Editing a nanobody against a Nocardia TetR family transcriptional regulator

Target sequence: MLIADSRASLLDAGERLIAERGVEVPLREIAAAAGHRNNSAVHYYFDSRHGLIETIVERRMNWLEERRMHLLATHEADGTAHEINTLVAMLADPILELITHDEVTHFGRFLEVVRAHPVIADPRRLAGTDRAAVRIIATRLAAALPQLTPRRRRQRLETMATVMFALMADYERTLEAGVRTPHPDDAAEITDMIVAMLTVPTHDTKAAKRRH

Starting nanobody, numbered sequentially along its chain: QVQLVESGGGLVQTGGSLRLSCAASGRTDGIILNGWFRQAPGKEREFVSSILPSSDVTFYANSVKGRFTISRDNAKNTVYLQMNSLKAEDTAVYYCAALDPNIYRKYGKGSSFYWGQGTQVTVSS

All structures here, and the effect of every edit, are computed rather than measured.

1. What does F113->L do in the nanobody's CDR3? Predicted affinity falls sharply, so the starting sequence remains the working design. The phenylalanine rests against the target's L72, A73 and E76, whereas the variant cannot be placed reliably. The broad ring may be an anchor in this setting.

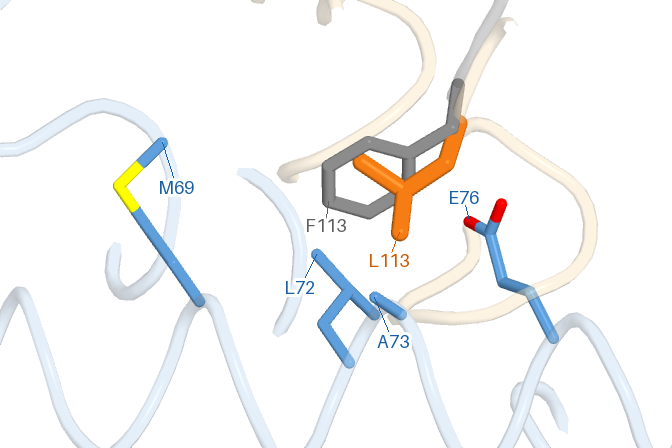
F113->L laid onto the earlier pose near target M69, L72, A73 and E76, with the old side chain gray, the new one orange and target residues blue. In every panel, a dashed line is a polar contact in that particular model; the text counts only contacts that most of the models share.

2. How does P53->W/S112->L, in CDR2 and CDR3, fare? It is a much poorer predicted binder. Originally, P53 touches target T129 and D130, and S112 hydrogen-bonds to target E76 and R140. The variant has no dependable pose, and neither edit can be blamed alone.

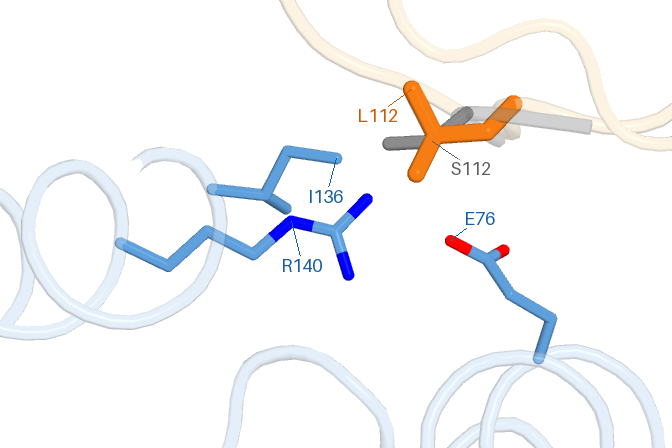
S112->L beside target E76, I136 and R140.

3. What comes of L52->I/K109->D, in CDR2 and CDR3? Predicted affinity rises, and both edits enter the working design. The binder shifts, taking position 52 from target N62 and D130 to E66 and M69. Binder I32 and L33 also reach M69, suggesting better cover for this hydrophobic side chain. Position 109, which only grazed target H82, has no stable contact, though its charge reversal could still contribute.

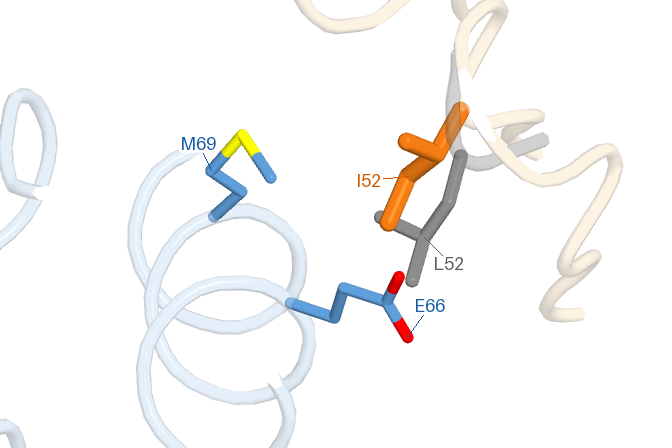
L52->I beside target E66 and M69, with the old binder laid onto the new pose.

4. Does R105->Y in CDR3 make a difference? The design is predicted to bind better and becomes the working design. The arginine sat close to the target's R135, another positive charge. Tyrosine finds no lasting partner, so the gain probably comes from relieving repulsion.

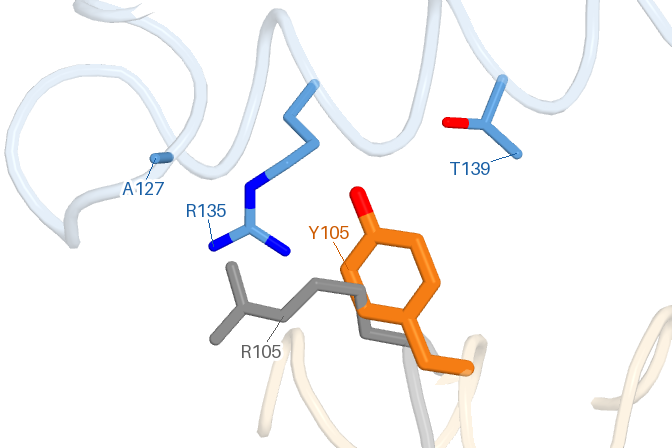
R105->Y with target A127, R135 and T139.

5. What about V57->I/Y104->H, in CDR2 and CDR3? Predicted affinity falls steeply. Binder V57 lies against target E66 and binder Y104 against target T139, but neither replacement holds a contact. Binder I32 also leaves target M69. Lost packing is a plausible cause, and either edit could be responsible.

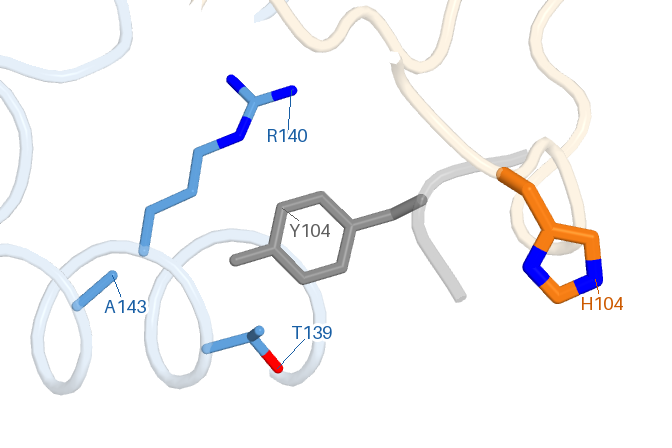
Y104->H with target T139, R140 and A143.

6. How does CDR3 respond to P101->L/S112->L? Predicted affinity is about unchanged, and the edits are not kept. Position 101 stays on target A132 while exchanging I136 for T129. Position 112 trades a hydrogen bond to target R140 for packing against E76 and I136, and binder D109 forms a salt bridge with R140. The gains and losses may cancel.

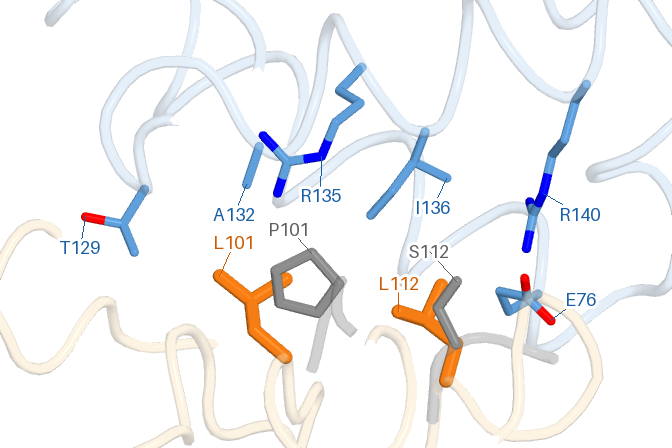
P101->L/S112->L among target E76, T129, A132, R135, I136 and R140.

7. What happens with L33->K/Y104->L, in CDR1 and CDR3? The design is predicted to bind far worse. Lysine forms a salt bridge with target E66 but gives up leucine's contacts with M69 and A73, while position 104 loses target T139. The new charge pair apparently cannot repay the lost packing.

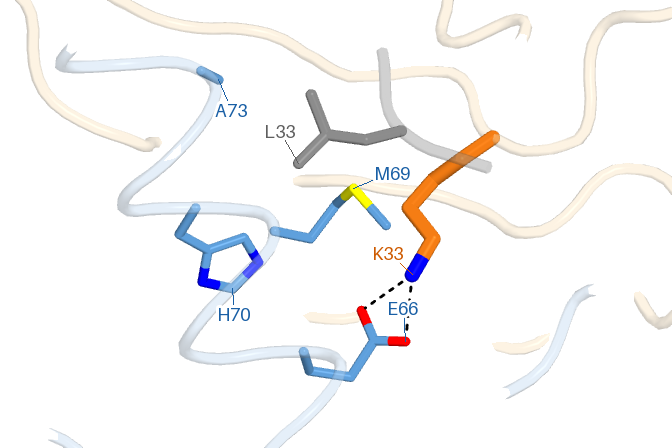
L33->K with target E66, M69, H70 and A73.

8. Where does S50->L/N102->Y, in CDR2 and CDR3, lead? It gives a much poorer predicted binder. Serine only brushed target H70, whereas leucine presses against H70 and A73, and binder F47 loses its contact with A73. Position 102 goes from grazing target R135 to no stable contact. Crowding is possible, but the contacts do not clearly explain so large a drop.

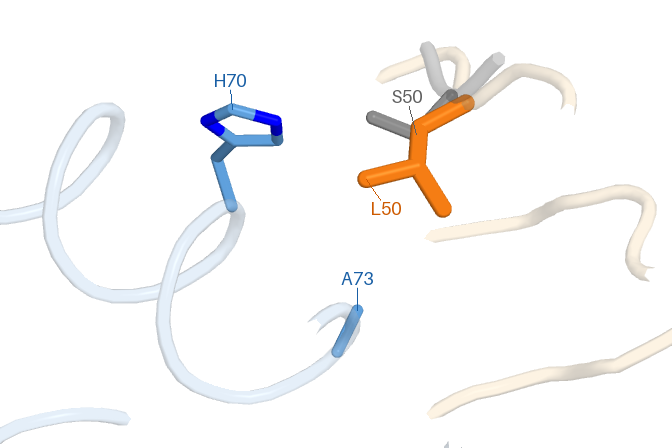
S50->L beside target H70 and A73.

9. What is the effect of L33->Q alone in CDR1? Predicted affinity falls a long way. Glutamine still touches target M69 but loses A73. Leucine's compact, branched shape seems to suit this stretch of helix better than a longer, flexible amide.

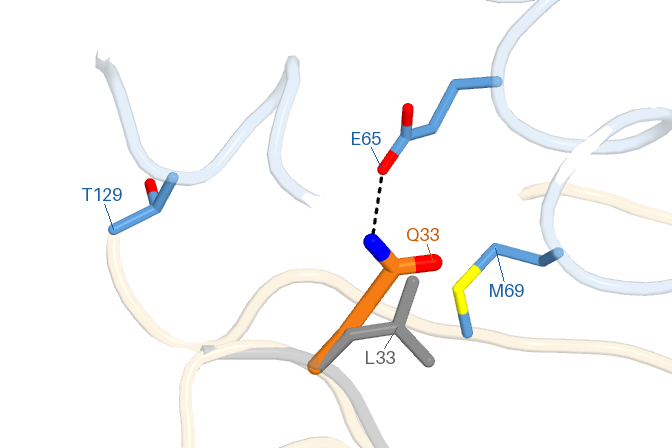
L33->Q near target E65, M69 and T129, with the old binder laid onto the new pose.

10. How does I52->L/Y104->F, in CDR2 and CDR3, compare? It is predicted to bind much worse. In the working design, I52 meets target E66 and M69, and Y104 meets target T139. The variant has no reliable pose, so contacts cannot show whether the altered branching or the missing hydroxyl matters more.

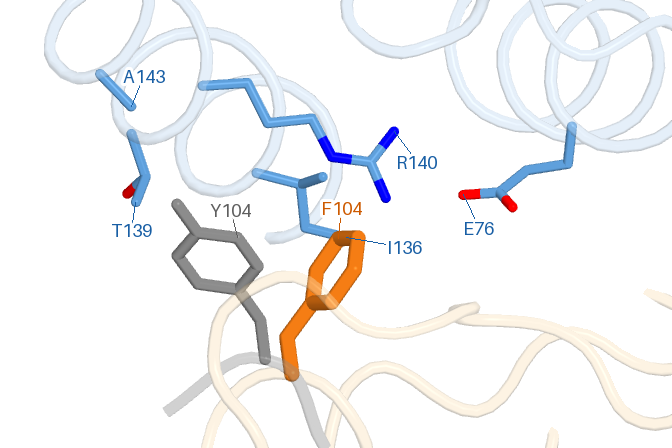
Y104->F with target E76, I136, T139, R140 and A143.

11. And V57->S/Y104->F, in the same loops? Predicted affinity holds about level, and the working design stays. Serine keeps little of valine's contact with target E66, while phenylalanine retains target T139 and adds I136 and R140. That F104 is tolerated here points to I52->L as the likelier problem in design 10, though neither edit is isolated.

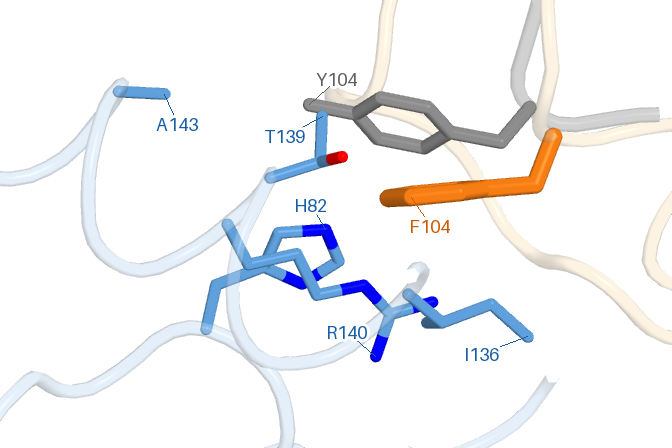
Y104->F with target H82, I136, T139, R140 and A143.

12. What does S112->L/F113->L do in CDR3? It makes a better predicted binder, and both edits are carried forward. L112 gives up serine's hydrogen bond to target R140, settles against L72, E76 and I136, and hydrogen-bonds to E76 through the backbone. L113 keeps target A73 and E76 and swaps L72 for A77. Binder S50 also gains a hydrogen bond to target H70. Since F113->L alone was costly in design 1, L112 may compensate by covering target L72, although the edits kept since then could also matter.

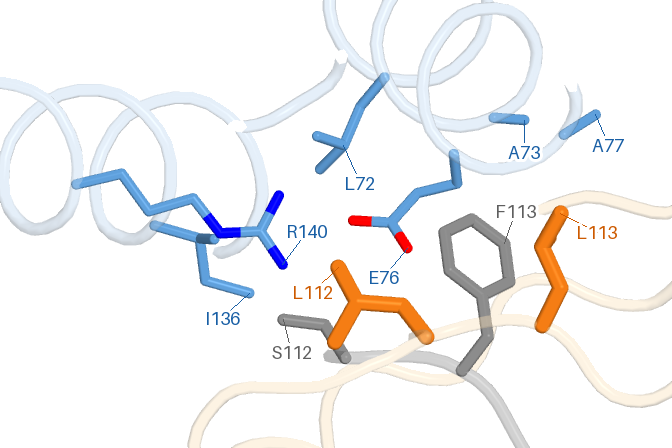
S112->L/F113->L among target L72, A73, E76, A77, I136 and R140.

13. How does CDR2 take I52->T/F59->L? Predicted affinity falls heavily. Binder I52 lies against target E66 and M69, and binder F59 against target R67 and H70. The variant cannot be placed with confidence, perhaps because a polar threonine and the loss of the ring together remove too much packing.

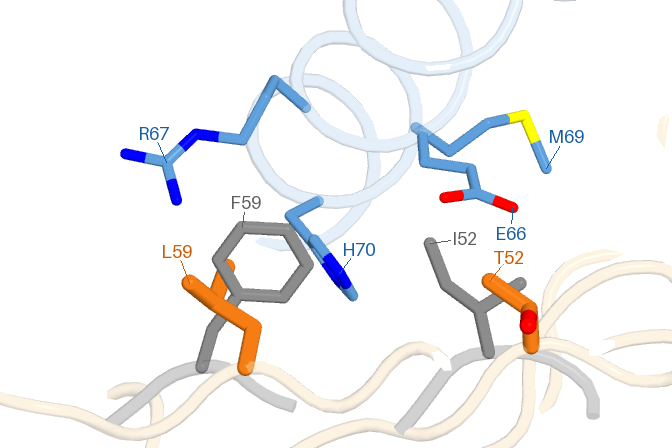
I52->T/F59->L with target E66, R67, M69 and H70.

14. What follows from I32->M/D109->S, in CDR1 and CDR3? The design is predicted to bind about as well, and is not adopted. Methionine keeps target M69 and adds T129. Serine loses aspartate's hydrogen bond to target H82 and its salt bridge with R140. Either those polar links contribute little, or the added packing offsets their loss.

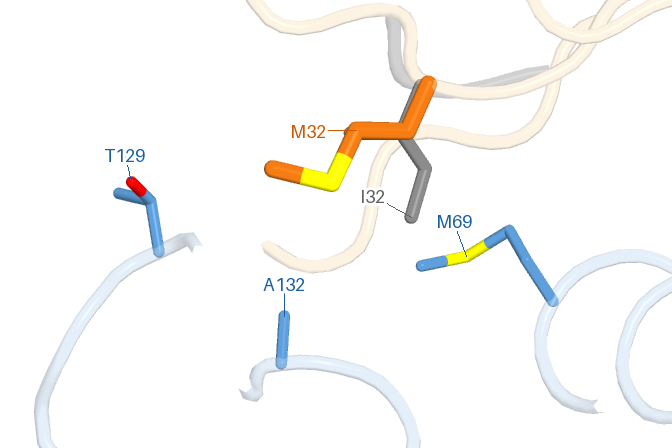
I32->M beside target M69, T129 and A132.

15. Does L33->H in CDR1 change anything? Predicted affinity hardly moves, and leucine stays. Histidine loses target M69 but keeps H70 and A73, adding a hydrogen bond to H70. A polar side chain thus seems acceptable here if it fits against both residues.

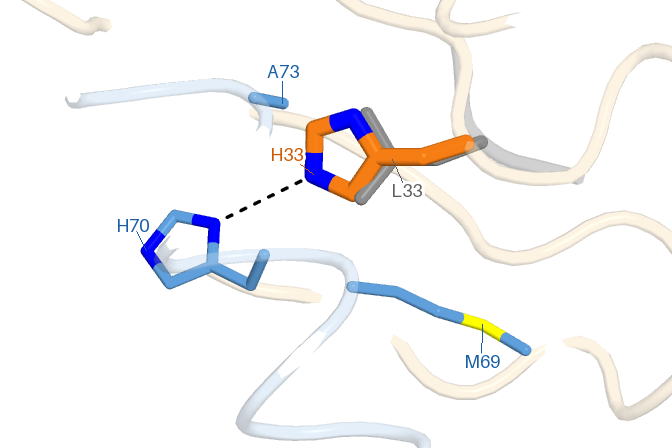
L33->H beside target M69, H70 and A73.

16. What about L33->M at the same position? This is a poorer predicted binder. Methionine keeps target M69 and H70 but loses A73, and the hydrogen bond from binder S50 to target H70 disappears. Lysine and glutamine also lost A73, suggesting that shape matters more here than hydrophobicity alone.

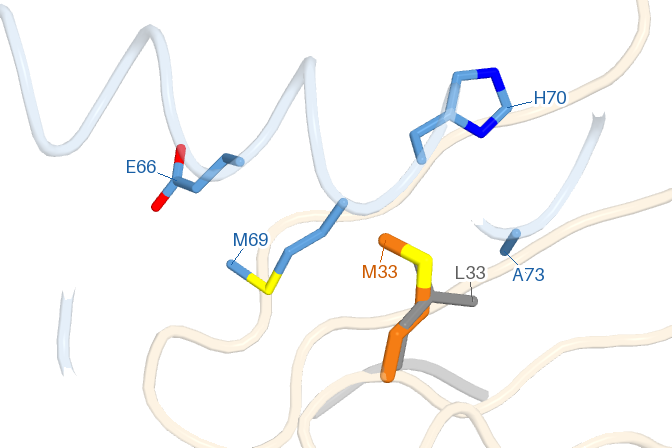
L33->M with target E66, M69, H70 and A73.

17. How does I52->T/F59->I in CDR2 turn out? It is predicted to bind far worse. The original pair covers target E66, R67, M69 and H70, while the variant has no trustworthy pose. As in design 13, the cause could be the threonine, the missing ring or both.

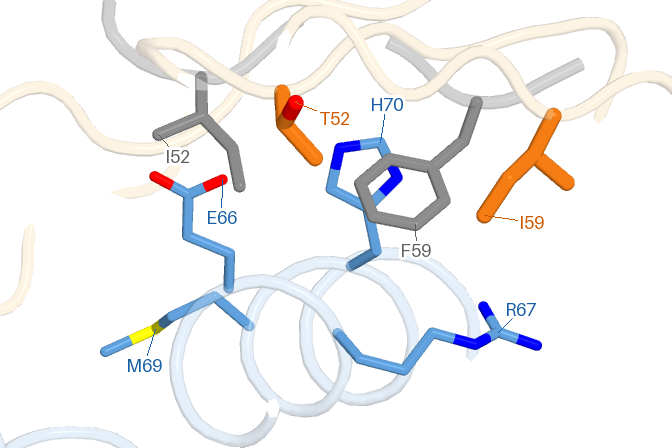
I52->T/F59->I with target E66, R67, M69 and H70.

The best overall is design 12, which carries L52->I/R105->Y/K109->D/S112->L/F113->L. It is predicted to bind far better than the start, with a confidently modelled interface.

Final sequence: QVQLVESGGGLVQTGGSLRLSCAASGRTDGIILNGWFRQAPGKEREFVSSIIPSSDVTFYANSVKGRFTISRDNAKNTVYLQMNSLKAEDTAVYYCAALDPNIYYKYGDGSLLYWGQGTQVTVSS

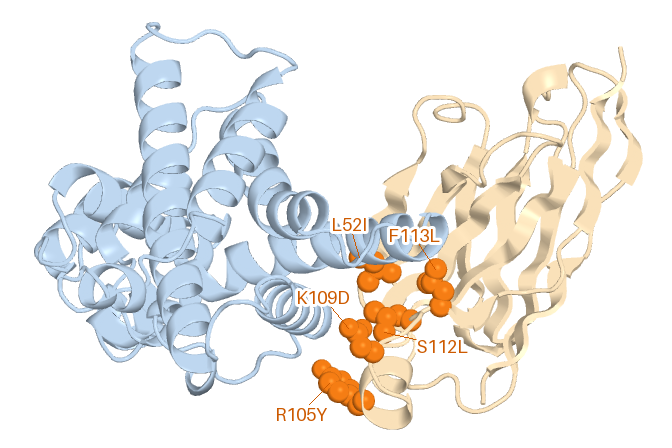
The final complex, with the target pale blue, the binder pale orange and side chains that differ from the start as orange spheres.

What does this target want from a binder? The predictions favor close packing along its helix from E66 to A77. On the binder, that means isoleucine at 52 against target E66 and M69, leucine or histidine at 33 reaching target H70 and A73, and probably an aromatic ring at 59. Paired leucines at 112 and 113 cover target L72 to A77 and I136, with framework F37, F47 and W115 extending the contact.

Near target R135 to R140, the predictions favor tyrosine or phenylalanine at binder position 104 and uncharged tyrosine over arginine at 105. Binder D109 complements target R140, though it appears replaceable. They disfavor long, flexible side chains at 33 and shrinking 113 on its own in the starting design. Extra bulk at 50 and 102, and threonine at 52 with a nonaromatic 59, also fare poorly, although that evidence comes only from paired edits.